Researcher: Which surface does this nanobody cover on its target, a Ysc84 actin-binding domain-containing protein from the Telluria group?

The target sequence: MNNSTLLALRWAAAALLAGPVLAHAQDAPRSDTTSAAARQSAAAERHVVQAISVVRQLDMDERMRVLLAAAKGVFIVPKYTRAAIGVGAQGGAGLLLLRTADGGWSQPVFYDTAGLSLGLQVGAQGGMLAFVLNNQKAVDAFMKKTSIALNAKAGLTVVNWNRMVQGSAGAGDVVAWSDSRGVFGDAASIELTGVRYNQNLNNAYYHRTLSASDIIDGKTSNPQANLLVQALSASTAAH

The starting binder: DVQLQASGGGSVQAGGSLRLSCVASQNLSRFDYVGWYRQVPGSQRERVALILGSLKHYAGSVEGRFTISRDNAKNSIYLQMNNLKPEDSAVYYCRAGGSGSYWGQGTQVTVSS

The two are predicted to dock like this:
């Protein structure tokens, strides 16, 4: 504090001195960054709540519950639209959750989906998306890269859920699902690109700087995600 | 209505092998998935092995030791169990399903030290 004269001290002094004591002032932005972090945290919380709705939709199909019970992870895009994606705090988000060693589910890891592409032309309709990760190779596409590609170039087979349940395809490395048939239809080829790790959203949600691995390994938790994790655990229990 | 008949259980010493069989009363190819589950008294039933399309999945405790297979021509589901351990002792149930599921009545496996 000291800090009532801080404005002059910061500069002149610094210049002044260049001196140090508004430490407090040098160390953290005062208004815009705090407001931005609050907006990011609120957005992350909304994405988590919306992801619960996706899990509830996945839970309606016994075959999907069986697939999820065998999965290594899931990537959820709660709100996909073909229309232009908003920039900034209202941009699209995806949530990655992985199976833990004890058979539960990790905390969510947030990804930016503003540039998301599915590798096919989609109608103007939006929907919920989920990508079920069947093996470690699919998990590594998220955990060993900051820019995500689920496609043949990355050595991954992405299978349309609609074709899998019709017996027209196996499970591949990744199964792509939507709550609206109009998103994927009967497409024989699906990709996921244009997805990037969102450091700002993860930092805001967990209130510290973390990597995807830190979050997956359980070095942090946010109780706000408890219902999402519980919904996945219930959907995959003994099915 | 579908009936599943499980067999092949029995008593074996640790390190031994057993092969479980499950015969369906209807064409097995109509089901989206098949699996083997087990239950120890006082515990919840747990999944041991599953086939869904081309996906095979095993519980971590049995991976590398157990092999699930299906033979649609014989309407049969198999579980080959090798290097058995006392903790593998349970009643084993086969399952087949899609938009609904059916269970066999179980076959007892007992592994002695």
């Amino acid at each position: 504090m000291n800090n009532s004269t801080l404005l002059a001290l910061r500069w002149a002094a610094a210049a002044l001195l260049a001196g140090p004591v508004l430490a407090h002032a040098q160390d953290a932005p005062r208004s815009d960054t705090t407001s931005a972090a609050a907006r990011q945290s609120a957005a992350a919380e909304r994405h988590v709540v919306q992801a619960i709705s996706v899990v509830r939709q996945l839970d309606m199909d016994e075959r999907m519950r069986v697939l999820l019970a065998a999965a290594k992870g899931v990537f959820i895009v709660p709100k996909y639209t073909r229309a232009a994606i908003g920039v900034g705090a209202q941009g699209g988000a995806g949530l990655l959750l992985l199976r833990t060693a004890d058979g539960g589910w990790s905390q969510p890891v947030f990804y930016d989906t503003a540039g998301l592409s599915l590798g096919l032309q989609v109608g103007a309709q939006g929907g919920m998306l989920a990508f079920v990760l069947n093996n470690q190779k699919a998990v590594d596409a998220f955990m060993k890269k900051t820019s995500i590609a689920l496609n043949a170039k990355a050595g991954l087979t992405v299978v349309n859920w609609n074709r899998m349940v019709q017996g027209s395809a196996g499970a591949g490395d990744v199964v792509a699902w939507s709550d609206s048939r109009g998103v994927f239809g009967d497409a024989a080829s699906i990709e996921l690109t244009g997805v990037r790790y969102n450091q700002n959203l993860n930092n805001a949600y967990y209130h510290r700087t973390l990597s995807a691995s830190d979050i997956i390994d359980g070095k942090t938790s946010n109780p706000q995600a408890n219902l999402l994790v519980q919904a996945l655990s219930a959907s995959t229990a003994a099915h | 209505d579908v009936q599943l008949q499980a067999s092949g259980g029995g008593s074996v010493q640790a390190g031994g092998s057993l092969r479980l069989s499950c015969v369906a009363s209807q064409n097995l190819s109509r089901f989206d998935y098949v699996g083997w589950y087990r239950q120890v008294p006082g515990s919840q039933r747990e999944r041991v092995a599953l086939i869904l399309g081309s996906l095979k999945h095993y519980a971590g405790s049995v991976e590398g030791r157990f092999t699930i297979s299906r033979d649609n021509a014989k309407n049969s589901i198999y579980l080959q169990m090798n290097n058995l351990k006392p903790e593998d002792s349970a009643v084993y149930y086969c399952r087949a399903g899609g938009s609904g599921s059916y269970w066999g009545q179980g076959t007892q496996v007992t592994v002695s030290s």

Modeller: A mostly helical patch, together with the target's C-terminal tail. All structures and binding effects here are computed, not measured. Numbering runs sequentially along each chain, without an antibody scheme.

Researcher: The starting binder has no reliable placement, so its contacts are unknown. Does changing its Tyr33 to Phe, in CDR1, loosen its hold?

Modeller: No, the predicted hold is about the same, and the start remains our baseline, the best design so far. Removing the hydroxyl leaves the placement unresolved.

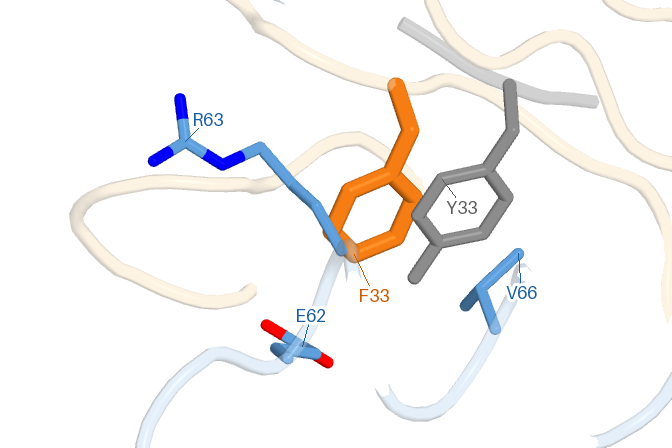
Tyr33 to Phe, with the old side chain gray, the new one orange, and target Glu62, Arg63 and Val66 blue. Here and below, any dashes link polar atoms that lie close in one sampled model; some don't hold up in repeat predictions, and the text doesn't count them.

Researcher: Does His57 to Ile, in the binder's CDR2, favour binding or disfavour it?

Modeller: It strongly favours predicted binding and becomes the baseline. The binder now settles into place, with Ile57 against target Ala70. A nonpolar side chain probably suits that methyl group better than polar histidine does.

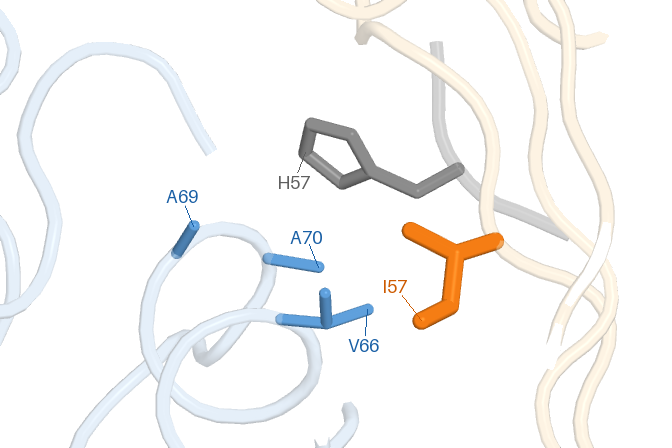
His57 to Ile, with target Val66, Ala69 and Ala70.

Researcher: Take Tyr33 to Leu, Gly53 to Phe and Gly97 to Ser. Tyr33 hydrogen-bonds to target Glu62 and touches Arg63 and Val66. Gly53 in CDR2 grazes target Met164, Val165 and Gly167, while Gly97 in CDR3 has no steady partner. Would skipping this trial mean missing a better binder?

Modeller: Yes, it is predicted to bind better, and all three carry forward. Leu33 rests on target Glu62 and Val66, Phe53 meets target Trp161, Met164 and Val165, and Ser97 hydrogen-bonds to Glu62. The binder shifts, its framework Gln44 and Arg47 forming hydrogen bonds with the target's tail. Covering hydrophobic surface with a ring plausibly helps, but no substitution is isolated.

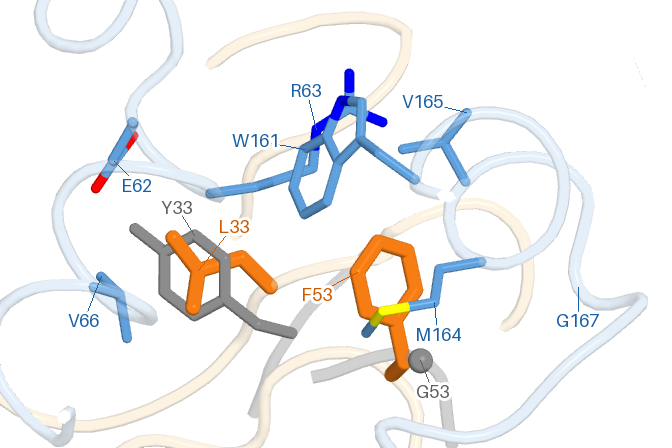
Tyr33 to Leu and Gly53 to Phe, with target Glu62, Val66, Trp161, Met164 and Val165.

Researcher: Tell me plainly whether Asp32 to Val, Leu52 to Ile and Leu55 to Ile help or harm. Asp32 in CDR1 forms a salt bridge with target Arg63. In CDR2, Leu52 lies against target Arg63, Val66 and Leu67, and Leu55 against target Ala171.

Modeller: They harm predicted binding greatly, so the baseline stays. No reliable placement remains. Valine cannot form the salt bridge, and isoleucine's earlier branching may fit poorly.

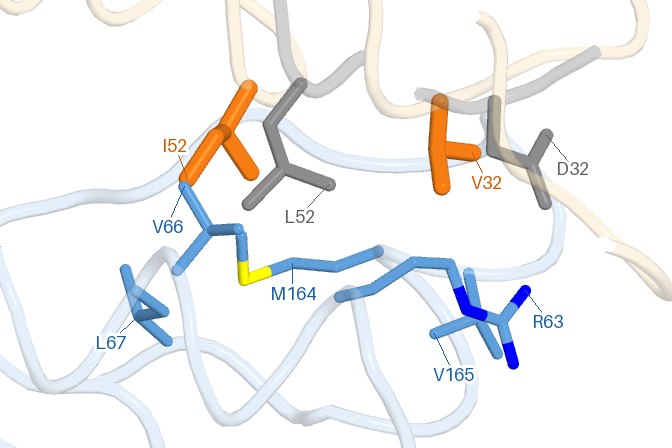
Leu52 to Ile and Asp32 to Val, with target Arg63, Val66 and Leu67.

Researcher: Gly98 to Asn, Ser99 to Gly and Ser101 to Gly alter CDR3 residues without steady target contacts. Do they reduce the hold?

Modeller: No, the modelled hold becomes firmer, giving a new baseline. Asn98 and Gly99 only brush target Arg63, and Gly101 has no partner, so contacts don't explain the gain.

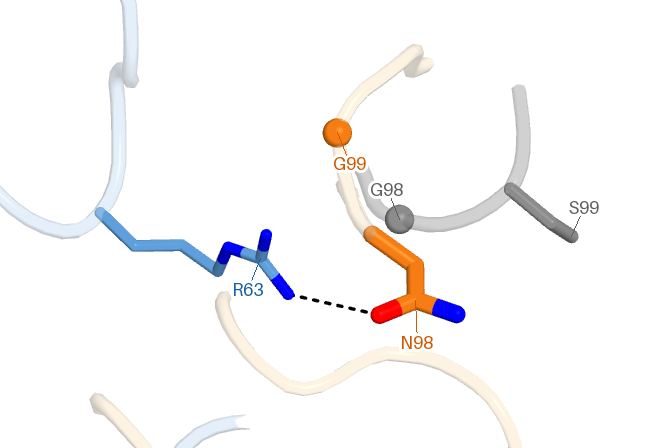
Gly98 to Asn and Ser99 to Gly, with target Arg63.

Researcher: Consider Asp32 to Leu, Leu52 to Phe and Arg95 to Lys. Asp32 and Leu52 both meet target Arg63, and Arg95 in CDR3 forms a salt bridge with target Glu62. Is binding favoured or disfavoured?

Modeller: Heavily disfavoured in the prediction, so none is kept. The placement becomes uncertain. Leucine removes the charge facing Arg63, while lysine, though positive, may not reproduce arginine's bonding geometry.

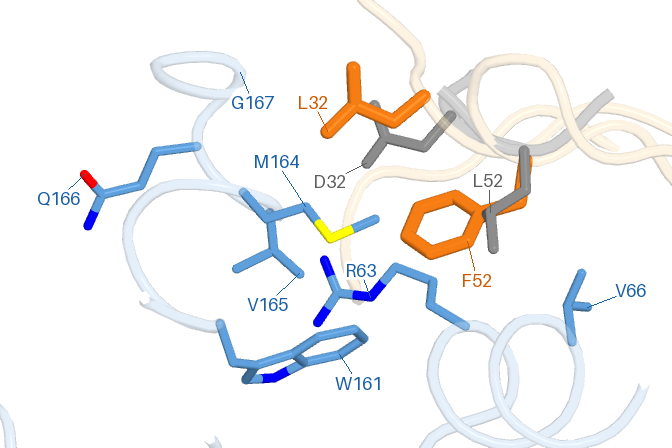
Leu52 to Phe and Asp32 to Leu, with target Arg63, Val66 and Trp161.

Researcher: Leu33 to Pro, Leu55 to Gly and Ile57 to Val change the residues touching target Glu62 and Val66, Ala171, and Ala70, respectively. Would dropping them cost a better binder?

Modeller: No, drop them; predicted binding declines sharply. Pro33 keeps only target Glu62, Gly55 loses its partner, and Val57 touches target Val66 instead. Binder Leu52 and Phe53 also lose contacts, suggesting looser hydrophobic packing overall.

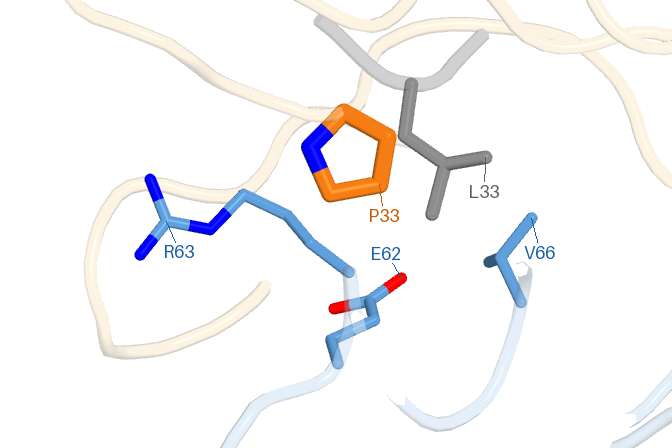
Leu33 to Pro, with target Glu62, Arg63 and Val66.

Researcher: Does Leu33 to Trp alone, at that same contact with target Glu62 and Val66, help or harm?

Modeller: It harms computed binding greatly, so leucine stays. Trp33 keeps both partners and adds a hydrogen bond to Glu62, but binder Arg47 loses its bond to the backbone of target Ala237. The bulky ring may unsettle the fit, though the contacts hardly explain so large a loss.

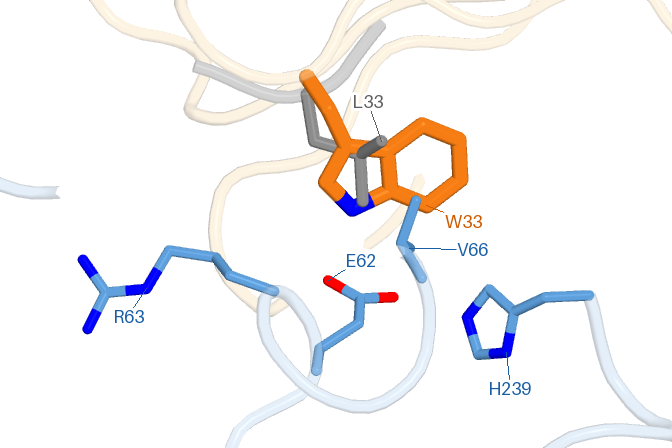
Leu33 to Trp, with target Glu62, Val66 and His239.

Researcher: Do Asp32 to Gly, Leu50 to Thr and Leu52 to Ala weaken the hold? Asp32 pairs with target Arg63, and both CDR2 leucines touch target Val66.

Modeller: Yes, the predicted hold is much reduced, and the baseline stands. Gly32 and Thr50 only skim their partners, and Ala52 retains just Val66. Losing both the salt bridge and nonpolar bulk is the likely cause.

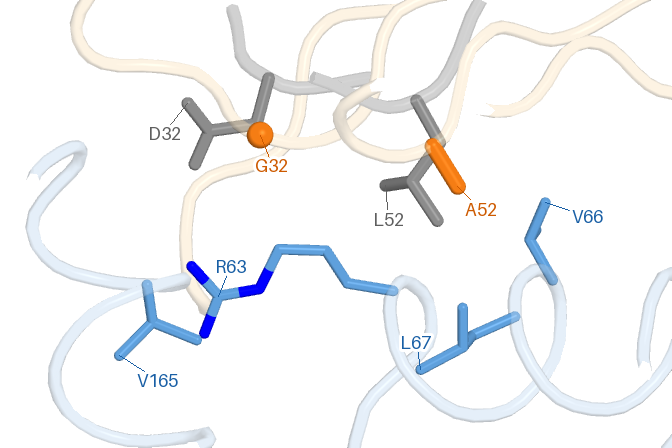
Leu52 to Ala and Asp32 to Gly, with target Arg63, Val66 and Leu67.

Researcher: Do Leu52 to Phe, Phe53 to Trp and Ile57 to Ser favour binding or disfavour it? Leu52 and Ile57 cover the target helix from Arg63 to Ala70, and Phe53 the patch around target Trp161.

Modeller: They strongly disfavour modelled binding and are discarded. Phe52 leaves target Leu67 and reaches Trp161 and Met164, Trp53 loses target Trp161 and Val165, and Ser57 makes only glancing contacts. The larger rings may compete for space, while serine offers Ala70 little nonpolar surface.

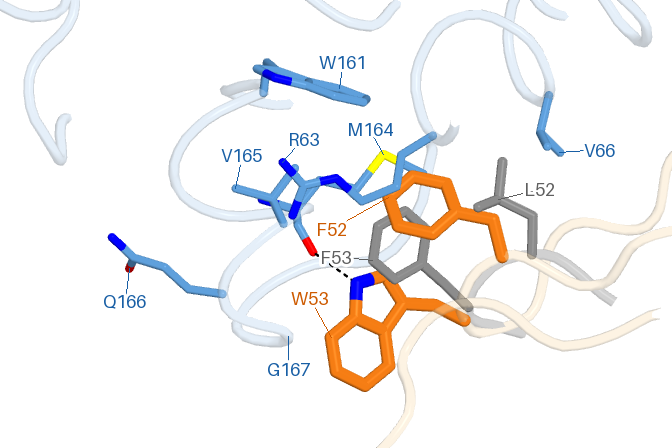
Leu52 to Phe and Phe53 to Trp, with target Trp161, Met164 and Gly167.

Researcher: Asp32 to Pro, Leu52 to Phe and Asn98 to Gln all replace neighbours of target Arg63, with Asn98 touching it only lightly. Would omitting them mean missing an improvement?

Modeller: No, omit them; expected binding falls steeply. Gln98 makes a backbone hydrogen bond to Arg63, but the salt bridge is gone, and Phe52 takes over target Trp161 from Phe53. Those changes probably outweigh the new bond.

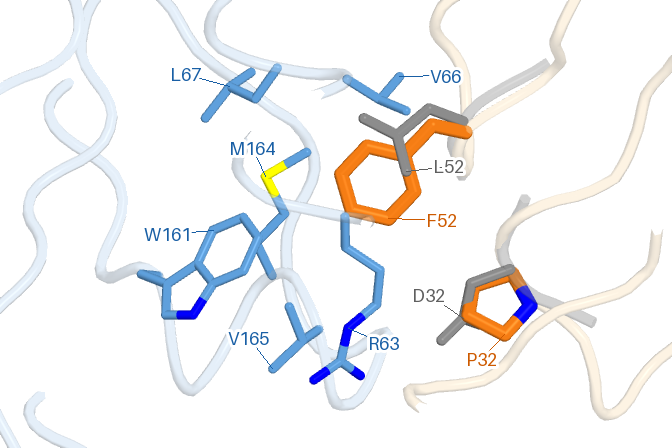
Leu52 to Phe and Asp32 to Pro, with target Arg63, Trp161 and Met164.

Researcher: Asp32 to Tyr, Leu50 to Asn and Arg95 to Val replace partners of target Arg63, Val66 and Glu62, respectively. Plainly, help or harm?

Modeller: Severe harm is predicted, leaving the baseline unchanged. The binder has no dependable placement, plausibly because neither salt bridge can form.

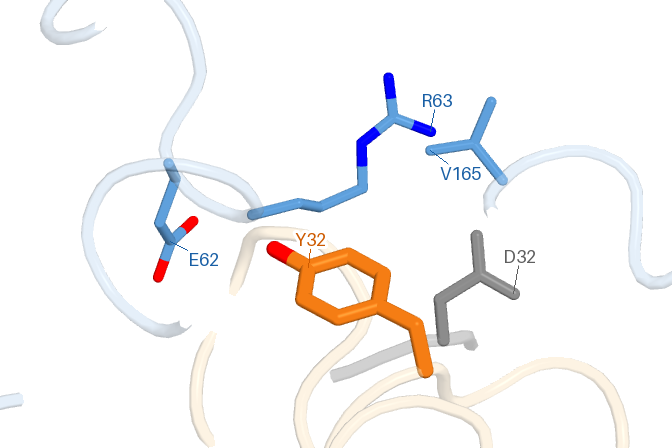
Asp32 to Tyr, with target Glu62, Arg63 and Val165.

Researcher: Do Asp32 to Trp, Leu33 to His and Leu55 to Phe reduce the hold? The CDR1 pair covers target Glu62, Arg63 and Val66, and Leu55 touches target Ala171.

Modeller: Yes, the computed hold is far weaker, so they are left behind. Trp32 spreads over those three helix residues without a salt bridge, His33 keeps only Val66, and Phe55 still meets Ala171. The binder shifts, and its Arg47 loses contacts with the target's tail. Bulk apparently cannot replace charge pairing.

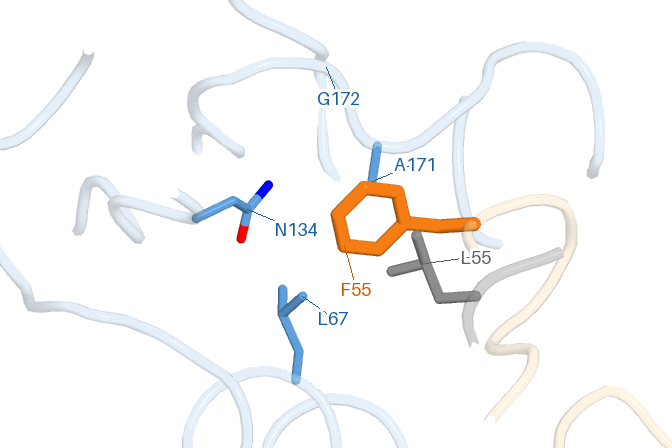
Leu55 to Phe, with target Leu67 and Ala171.

Researcher: What about Ser54 to Gly and Leu55 to Lys in CDR2, with Gly100 to Ala in CDR3? Only Leu55 has a steady partner, target Ala171. Favourable or unfavourable?

Modeller: Favourable for predicted binding, and this becomes the baseline. None of the new residues touches the target steadily. Elsewhere, binder Tyr37 gains a hydrogen bond to target Glu62, while Phe53 and the Asn98 backbone engage target Arg63. The benefit may be indirect, through loop shape.

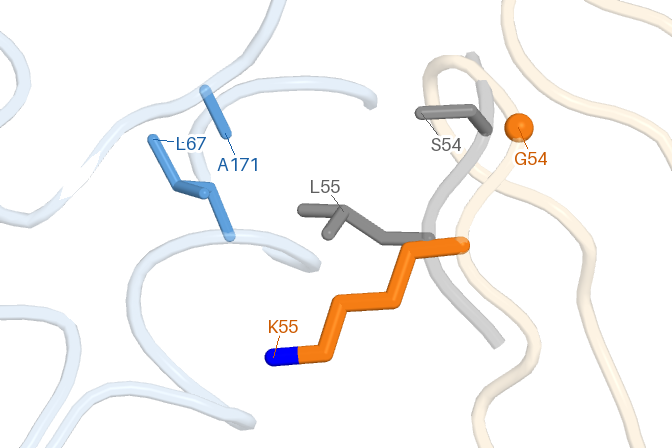
Leu55 to Lys and Ser54 to Gly, with target Leu67 and Ala171.

Researcher: Would passing over Leu33 to Ser, Phe53 to Tyr and Gly54 to Ala forfeit a better binder? Leu33 touches target Glu62 and Val66, Phe53 spans target Arg63 and the Trp161 patch, and Gly54 has no partner.

Modeller: No, pass over them; predicted binding is far worse. The placement is no longer reliable. Hydroxyls may suit these largely nonpolar contacts poorly, and alanine may restrict the loop.

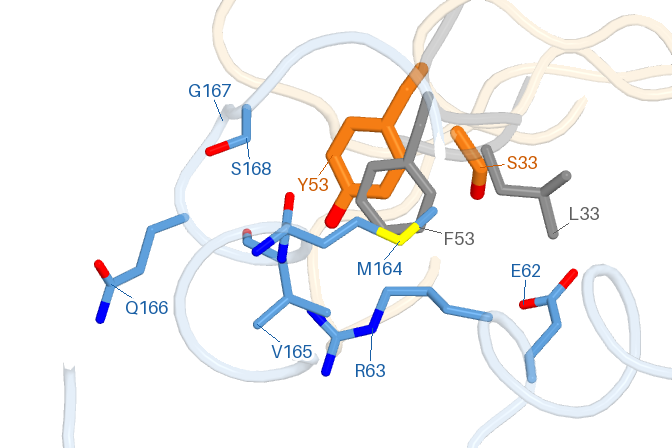
Phe53 to Tyr and Leu33 to Ser, with target Glu62, Arg63, Met164 and Val165.

Researcher: Binder Leu50 rests on target Val66. Does Leu50 to Thr alone help or harm?

Modeller: Neither, really, in the prediction, so the baseline stays. Thr50 only grazes Val66, which binder Arg47 now touches, perhaps compensating. This suggests the earlier loss involving Thr50 owes more to the substitutions at 32 and 52.

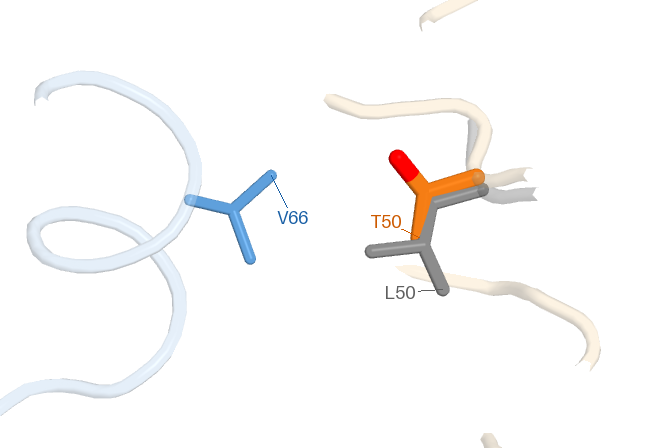
Leu50 to Thr, with target Val66.

Researcher: Which design is best overall?

Modeller: The current baseline, with a confidently modelled interface and far better predicted binding than the start: DVQLQASGGGSVQAGGSLRLSCVASQNLSRFDLVGWYRQVPGSQRERVALILFGKKIYAGSVEGRFTISRDNAKNSIYLQMNNLKPEDSAVYYCRASNGAGYWGQGTQVTVSS

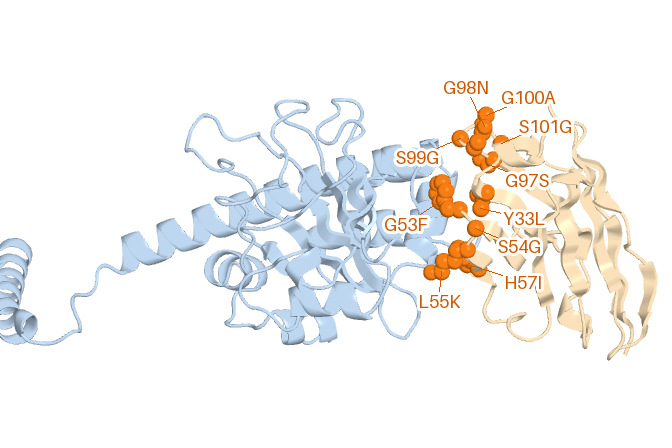
The whole final complex, target pale blue and binder pale orange, with side chains that differ from the start as orange spheres.

Researcher: What does this target want from a binder?

Modeller: The predictions favour complementary charges beside well-fitted hydrophobic contacts. Binder Asp32 pairs with target Arg63, and binder Arg95 with target Glu62, supported by hydrogen bonds from the binder's Tyr37, Ser97 and Asn98 backbone. Its aliphatic Leu33, Leu52 and Ile57 cover the target helix around Val66, Leu67 and Ala70. Its aromatic Phe53 covers target Trp161, Met164 and Val165, while framework Gln44 and Arg47 meet the tail.

Single substitutions support isoleucine over histidine at binder position 57 and leucine over tryptophan at 33, while 50 tolerates threonine. Grouped substitutions argue, less directly, against removing the charge at 32, replacing Arg95, reshaping Leu52, or putting small polar residues at 33 and 57.